# Antibody interface changes against a plant kinesin heavy chain

The target was a kinesin heavy chain sequence from Pentapetalae, a group of flowering plants, and may represent a single domain. Its site consisted mainly of helical surface and the adjoining C-terminal tail. The binder was an antibody Fv.

Target: MTGSKTGKSLLIEDGTLPWIVQNANNEASPIRRHIELALCHLAQHEVNAKDMIKGGALWELVRISRDCSRDDIRTLAYRTLTSSPSFQAELKRLRIDYG

Starting design: VH: EVQLQQSGPELVKPGASVKISCKASGYTFTSGFMNWVKQSHGKSLEWIGDIYPGDDDTSYNQKFKARATLTVDKSSSTAYMELRSLTSEDSAVYYCVKILRKTPITTAFDVWGTGTTVTVSS VL: DIVMTQSPASLAVSLGQRATISCRASKSLSFGGIDLFHWYQQKPGQPPKLLIYLVSKLHSGVPVRFSGSGSGTDFTLNIHPVEEEDVATYYCQHHYDGVRTFGSGTKLEIK

Structure prediction before any mutation:
Amino acid sequence: MTGSKTGKSLLIEDGTLPWIVQNANNEASPIRRHIELALCHLAQHEVNAKDMIKGGALWELVRISRDCSRDDIRTLAYRTLTSSPSFQAELKRLRIDYG
Amino acid sequence: EVQLQQSGPELVKPGASVKISCKASGYTFTSGFMNWVKQSHGKSLEWIGDIYPGDDDTSYNQKFKARATLTVDKSSSTAYMELRSLTSEDSAVYYCVKILRKTPITTAFDVWGTGTTVTVSS
Amino acid sequence: DIVMTQSPASLAVSLGQRATISCRASKSLSFGGIDLFHWYQQKPGQPPKLLIYLVSKLHSGVPVRFSGSGSGTDFTLNIHPVEEEDVATYYCQHHYDGVRTFGSGTKLEIK
Repeated sequence: MTGSKTGKSLLIEDGTLPWIVQNANNEASPIRRHIELALCHLAQHEVNAKDMIKGGALWELVRISRDCSRDDIRTLAYRTLTSSPSFQAELKRLRIDYG
Repeated sequence: EVQLQQSGPELVKPGASVKISCKASGYTFTSGFMNWVKQSHGKSLEWIGDIYPGDDDTSYNQKFKARATLTVDKSSSTAYMELRSLTSEDSAVYYCVKILRKTPITTAFDVWGTGTTVTVSS
Repeated sequence: DIVMTQSPASLAVSLGQRATISCRASKSLSFGGIDLFHWYQQKPGQPPKLLIYLVSKLHSGVPVRFSGSGSGTDFTLNIHPVEEEDVATYYCQHHYDGVRTFGSGTKLEIK
């Protein structure tokens, strides 16, 4: 867990999310897997989900769950998206089946 | 094997309504959207709308919203499309369409119904 | 609203040659760099069938002589080499913000 039950993750509160989202799809980055894991771990806490959707993280998580070459990261992104009520509600609003 | 079996051809008069059925088999009917598509002879395809059978939530193409109604009967795994106030422009083949591929994400229509021909004649 | 313009409306291609079909969107349609853009093939008397999904990914059973490319507003379907079984009408389709829009279709014939 990256935060408390009553508060948002420190990475959300300190404004780091925009940088994480901007850099999640950089295949040349030597730290890309760490960034992808950070997105997945942030998304595991439902209190972060609305800020993450607003920050564009939904589509990065969808890309990771589809395209990441590491099976463990790909599976983590998939399970995170399918278990979150907020991410699932946004996918349904977009009329997209994900499951 | 996933199948979408549609009702047979309809010959109707202008001003009337038609209700087309689409019986689904081979998958969990309540998991995912059912879509409807119109194809006029020799013309482009048009998306009519979708329905989520799990909670009956619907969305419509604005062009059809006033005249189309999408419903489901979960007990028979059957989707319905009703179209009201028919004109000759509604003469077309109507398809129910499903997206089955969920991982990775796709919005591609990968299962198409058998099609229902509607002919509106005066 | 989004308009999908296909060109040409029809084309005739000799066996073994290349067919190129274009689809243009009236505005950029990406979600986070993902284009929810697909191609369908429809043979006479049949429902459409999925051919290519997510711009360039071949649907199961589709021969490698089909390929897709593009991004944003401009998308292309290539068939090389063209074979007799490819006589069909081809439709592009896009999904954006919950709305599905089809192109007008391109009829491929063998000359």

Structures were predicted and every binding outcome was inferred from them; nothing was measured. H: and L: mark the binder's heavy and light chains, and unprefixed residues belong to the target. Numbering runs sequentially along each chain. Each trial modified the template, the best design so far.

## Trial 1: H:D50G and H:K98Q

H:Asp50 in CDR-H2 formed a salt bridge with Arg95, and H:Lys98 in CDR-H3 formed one with Asp97. Predicted affinity after both changes stood far below the template's.

The variant could not be placed reliably on the target. Removing both charge pairs probably cost the tail its anchoring, though their separate importance was unresolved.

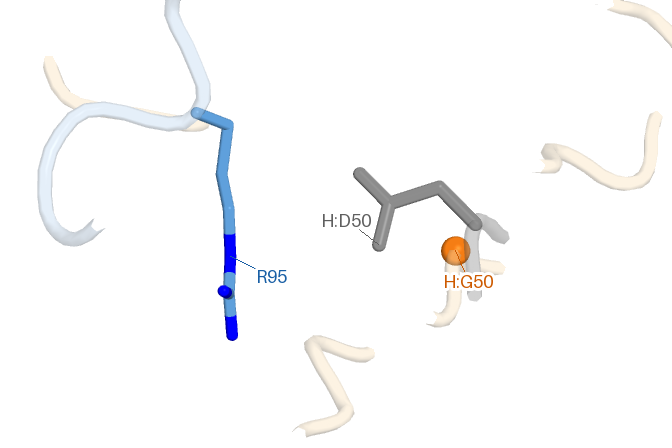
H:D50G is shown near Arg95, with the old side chain in gray, the new in orange and target residues in blue. In every panel, a dashed line is a polar contact in that particular model; a bond that most other predictions lack is treated as absent in the text.

## Trial 2: L:G32K and L:G98D

The backbone of L:Gly32 in CDR-L1 hydrogen-bonded to Arg63, while L:Gly98 in CDR-L3 grazed Leu94 and Arg95. The changes seemed to hurt predicted binding.

L:Lys32 lay against Trp59 without the Arg63 bond, and L:Asp98 found no salt bridge with the nearby arginines. Losing that bond, or glycine's flexibility, may have been responsible.

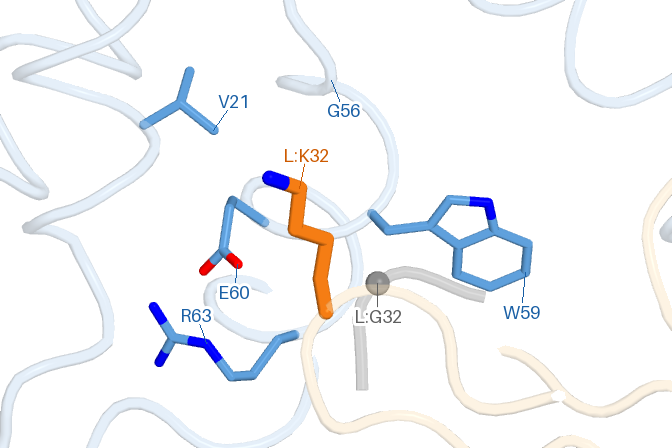
L:G32K is shown with Trp59, Glu60 and Arg63.

## Trial 3: H:G32K and H:D50Q

H:Gly32 in CDR-H1 brushed Asp97, and H:Asp50 paired with Arg95. The computed call was that binding was far worse.

No dependable pose emerged. Glutamine can hydrogen-bond but lacks the charge to complement arginine, a plausible cause, although the added lysine could also have interfered.

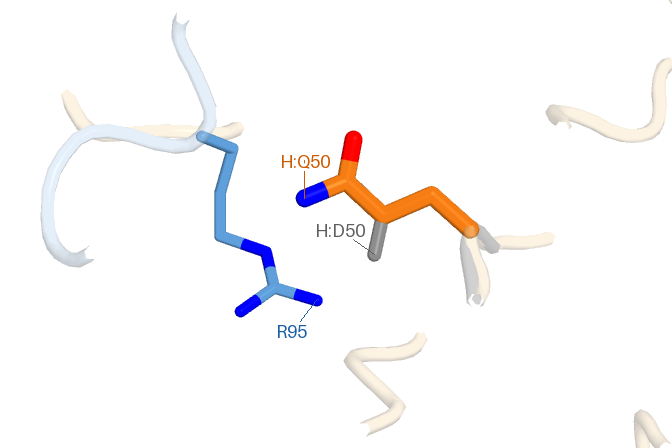
H:D50Q is shown near Arg95, with the variant overlaid on the template's pose.

## Trial 4: L:F31R and L:G33S

In CDR-L1, L:Phe31 rested against Trp59 and L:Gly33 lay at the edge of Arg63. Predicted binding moved upward, and the variant became the template.

L:Arg31 kept the Trp59 contact, as arginine's long chain and flat, charged tip suit an aromatic face. L:Ser33 added a hydrogen bond to Asn25. Either could have supplied the gain.

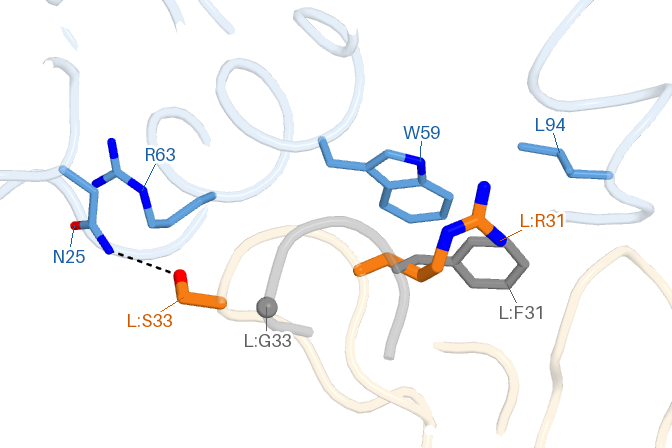
L:F31R and L:G33S are shown with Asn25, Trp59, Arg63 and Leu94.

## Trial 5: H:D50E, H:Y52S and L:G98P

H:Asp50 bridged to Arg95, its CDR-H2 neighbour H:Tyr52 pressed against Lys92, and L:Gly98 shared a backbone hydrogen bond with Leu94. Modelled binding was worse than the template's.

H:Glu50 preserved the salt bridge, but H:Ser52 made no lasting contact, and H:Phe33 also left Lys92. L:Pro98 touched Leu94 and Arg95 but had no amide hydrogen to donate. The lost packing and backbone bonding may have outweighed the new contacts.

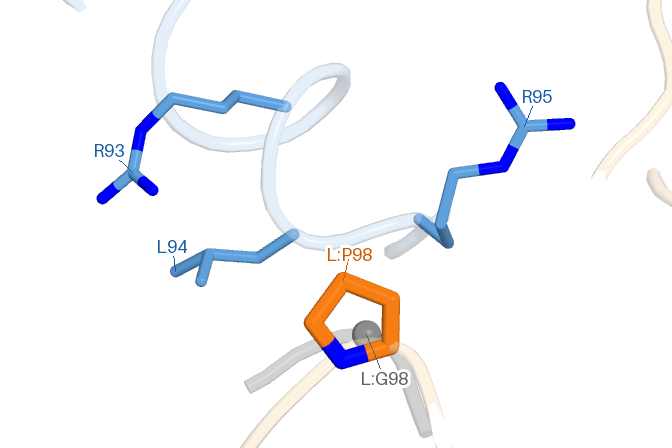
L:G98P is shown with Arg93, Leu94 and Arg95.

## Trial 6: H:F33I and H:Y52V

H:Phe33 in CDR-H1 lay against Lys92 and Arg95, its backbone bonded to Asp97. H:Tyr52 also covered Lys92. Benchmarked against the template, the variant ranked lower for predicted binding.

H:Ile33 and H:Val52 only skimmed the target. Short, branched side chains apparently could not replace the broad rings that supported these long basic residues.

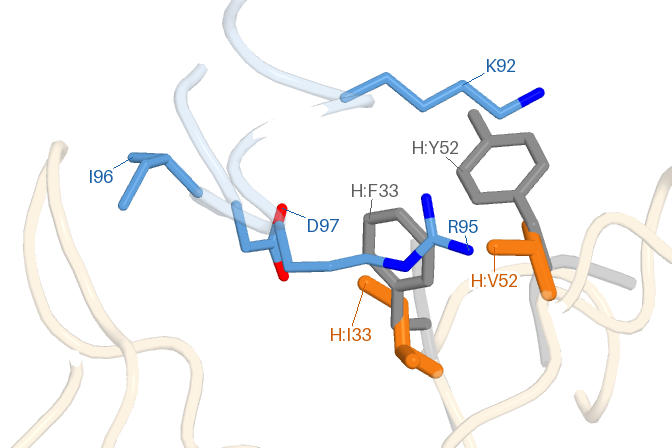
H:F33I and H:Y52V are shown with Lys92, Arg95, Ile96 and Asp97.

## Trial 7: H:Y52R, H:D55T and L:L36Y

H:Tyr52 and H:Asp55 in CDR-H2 held Lys92 through packing and a salt bridge, respectively. L:Leu36 in CDR-L1 contacted Trp59. Expected affinity stood far below the template's.

The pose shifted. H:Arg52 paired with Asp97, H:Thr55 and L:Tyr36 had no stable contacts, and L:Arg31 approached the like-charged Arg93. Disturbing the tail and helix contacts together probably unseated the binder.

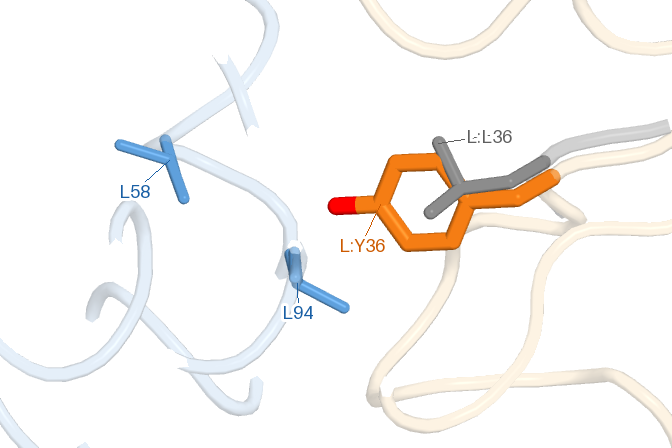
L:L36Y is shown with Leu58 and Leu94, with the old binder overlaid on the new pose.

## Trial 8: H:G32A, H:S59G and L:D97R

H:Gly32 grazed Asp97, H:Ser59 in CDR-H2 leaned on Arg95, and L:Asp97 in CDR-L3 just reached Leu94. The changes appeared to weaken modelled binding.

H:Ala32 gained nothing, H:Gly59 offered Arg95 little surface, and L:Arg97 found no partner. The bond between L:Gly98 and Leu94 also disappeared. Reduced packing and extra positive charge near a basic stretch were both possible causes.

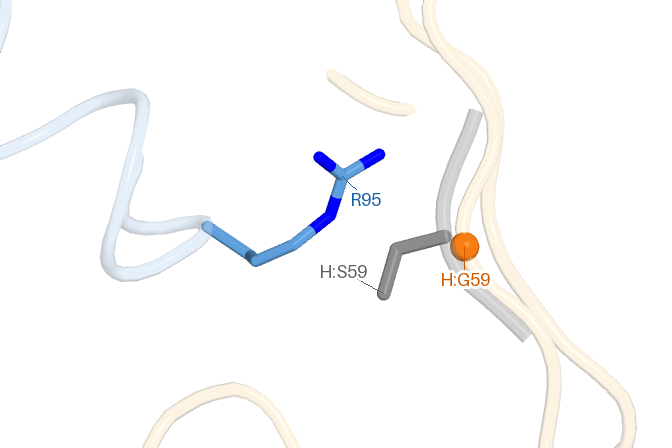
H:S59G is shown beside Arg95.

## Trial 9: H:G32N and H:I105P

H:Gly32 lightly contacted Asp97, while H:Ile105 in CDR-H3 nestled among Val62, Ile96 and Tyr98. The predicted call was no appreciable difference, and the template stayed.

H:Asn32 did not engage the target. H:Pro105 kept Ile96 and Tyr98 and exchanged Val62 for Asp97, suggesting that another compact nonpolar residue could serve here.

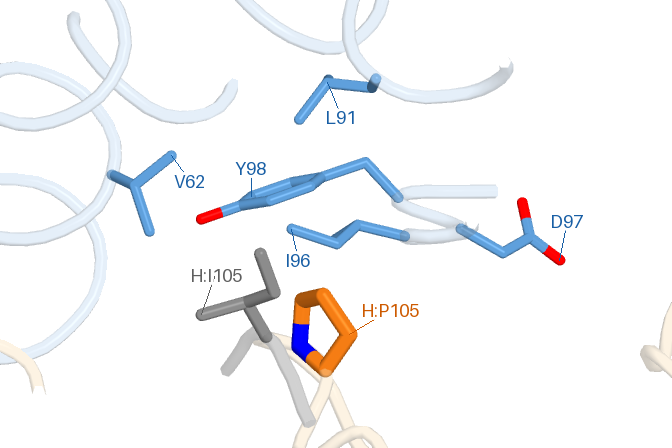
H:I105P is shown with Val62, Ile96, Asp97 and Tyr98.

## Trial 10: H:F33D and H:K102L

H:Phe33 supported Lys92 and Arg95 and bonded through its backbone to Asp97. H:Lys102 in CDR-H3 skirted Asp97, Tyr98 and Gly99. The direction of predicted binding was downward.

Neither replacement held a contact. Despite the basic residues nearby, H:Asp33 formed no salt bridge. Together with trial 6, this suggested that the position needed a ring's surface.

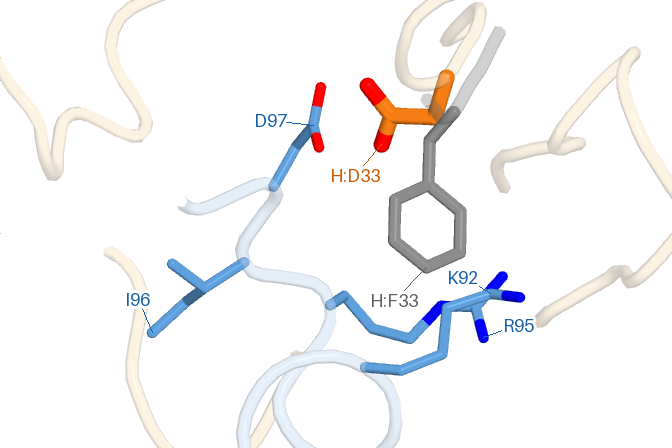
H:F33D is shown with Lys92, Arg95, Ile96 and Asp97.

## Trial 11: H:P104G and L:G32S

H:Pro104 in CDR-H3 sat against Arg66, and L:Gly32 now made only glancing contact with Trp59 and Glu60. Computed binding was better than the template's, and both changes were carried forward.

H:Gly104 formed a backbone hydrogen bond with Gly99, and H:Thr106 gained bonds to the Asp97 backbone. Removing proline's ring may have let the loop align with the tail. L:Ser32 met Trp59 and hydrogen-bonded to Glu60 and Arg63, bonds that the longer lysine of trial 2 had not made. The two contributions could not be separated.

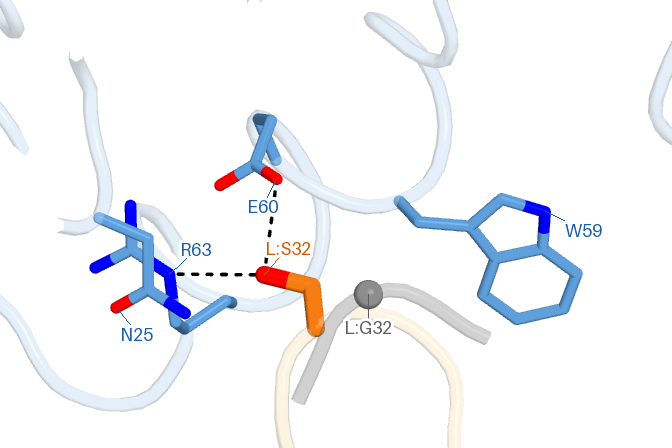
L:G32S is shown with Asn25, Trp59, Glu60 and Arg63.

## Trial 12: H:R101K, H:T106N and L:S33G

In CDR-H3, H:Arg101 had no persistent contact and H:Thr106 bonded to the Asp97 backbone. The L:Ser33 backbone now bonded to Arg66. The variant ranked above the template for predicted binding and replaced it.

H:Lys101 packed and formed a salt bridge with Asp97, while H:Asn106 kept the backbone pairing and added packing there. This closer hold on Asp97 probably outweighed the lost bonds to Arg63, Arg66 and the Arg95 backbone. The restored L:Gly33 only brushed Arg66, so the serine from trial 4 appeared dispensable.

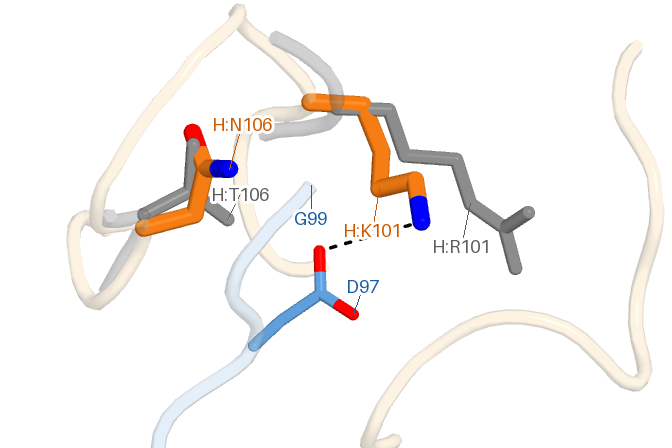
H:T106N and H:R101K are shown with Asp97 and Gly99.

## Trial 13: H:D50F and L:L36R

H:Asp50 packed and paired with Arg95, and L:Leu36 lay against Trp59 and Ile96. Predicted affinity fell far below the template's.

The complex had no credible pose. One change removed a charge pair and the other put a charge into a hydrophobic contact; either could have been disruptive.

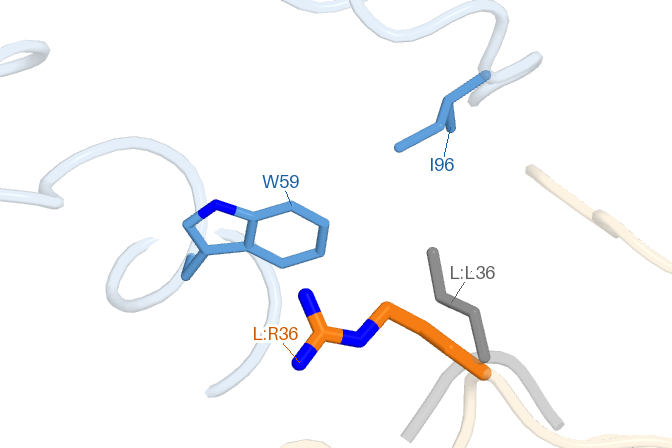
L:L36R is shown with Trp59 and Ile96, with the variant overlaid on the template's pose.

## Trial 14: H:D55Y and L:R100Q

H:Asp55 formed a salt bridge with Lys92, while L:Arg100 in CDR-L3 sat near the like-charged Arg95. The changes seemed to do little to predicted binding, and the template was retained.

Neither new residue engaged the target, and both heavy-chain rings lost contact with Lys92. However, H:Ile105 reached Trp59 and L:Gly98 bonded to Leu94 again. These gains and relief of repulsion may have offset the losses.

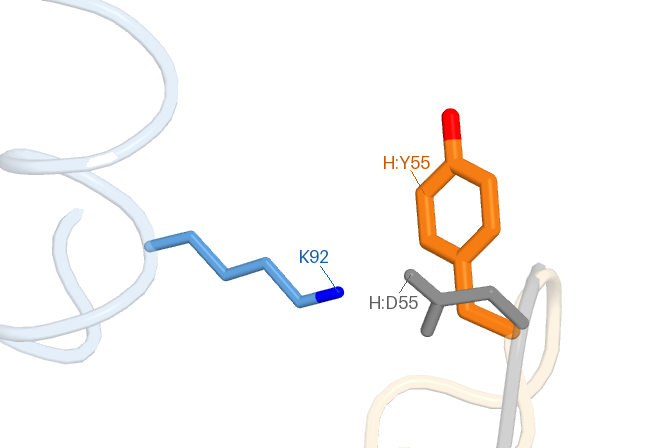
H:D55Y is shown beside Lys92.

## Trial 15: H:D50R and H:T58S

H:Asp50 held its salt bridge to Arg95, which H:Thr58 in CDR-H2 only grazed. The computed call was far worse binding.

H:Arg50 bonded to the Lys92 backbone but lay against Arg95, and H:Phe33 lost Arg95 and Ile96. H:Ser58 made no stable contact. Charge reversal seemed a likelier cause than the conservative change at position 58.

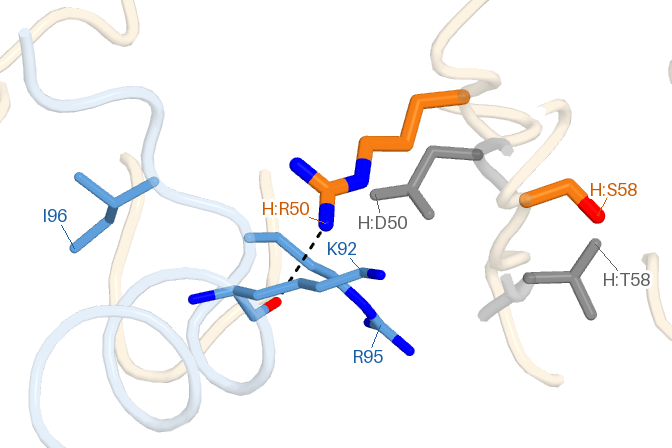
H:D50R and H:T58S are shown with Lys92, Arg95 and Ile96.

## What the predictions favor

The best design came from trial 12. It carried H:R101K, H:P104G, H:T106N, L:F31R and L:G32S, had a confidently modelled interface, and was predicted to bind far better than the start.

Final design: VH: EVQLQQSGPELVKPGASVKISCKASGYTFTSGFMNWVKQSHGKSLEWIGDIYPGDDDTSYNQKFKARATLTVDKSSSTAYMELRSLTSEDSAVYYCVKILKKTGINTAFDVWGTGTTVTVSS VL: DIVMTQSPASLAVSLGQRATISCRASKSLSRSGIDLFHWYQQKPGQPPKLLIYLVSKLHSGVPVRFSGSGSGTDFTLNIHPVEEEDVATYYCQHHYDGVRTFGSGTKLEIK

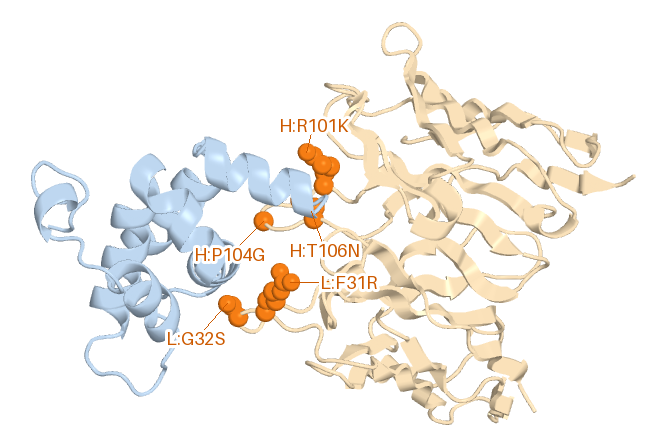
The final complex is shown with the target in pale blue, the binder in pale orange and side chains differing from the start as orange spheres.

Every trial combined changes, so individual preferences remain inferences. Around Arg95 and Lys92, the predictions favor an acidic H:Asp50, supported by H:Asp57 and the rings of H:Phe33 and H:Tyr52. Along Asp97 to Gly99, they favor a positive H:Lys101 and backbone pairing through H:Gly104 and H:Asn106. Trp59, Val62 and Ile96 suit compact nonpolar partners such as L:Leu36 and H:Ile105, with L:Arg31 against Trp59 and a small, polar L:Ser32 beside Glu60.

The predictions argue most strongly against neutral or positive residues at heavy position 50. They also disfavor removing the rings at heavy positions 33 and 52, or placing a bulky or charged side chain at light position 36.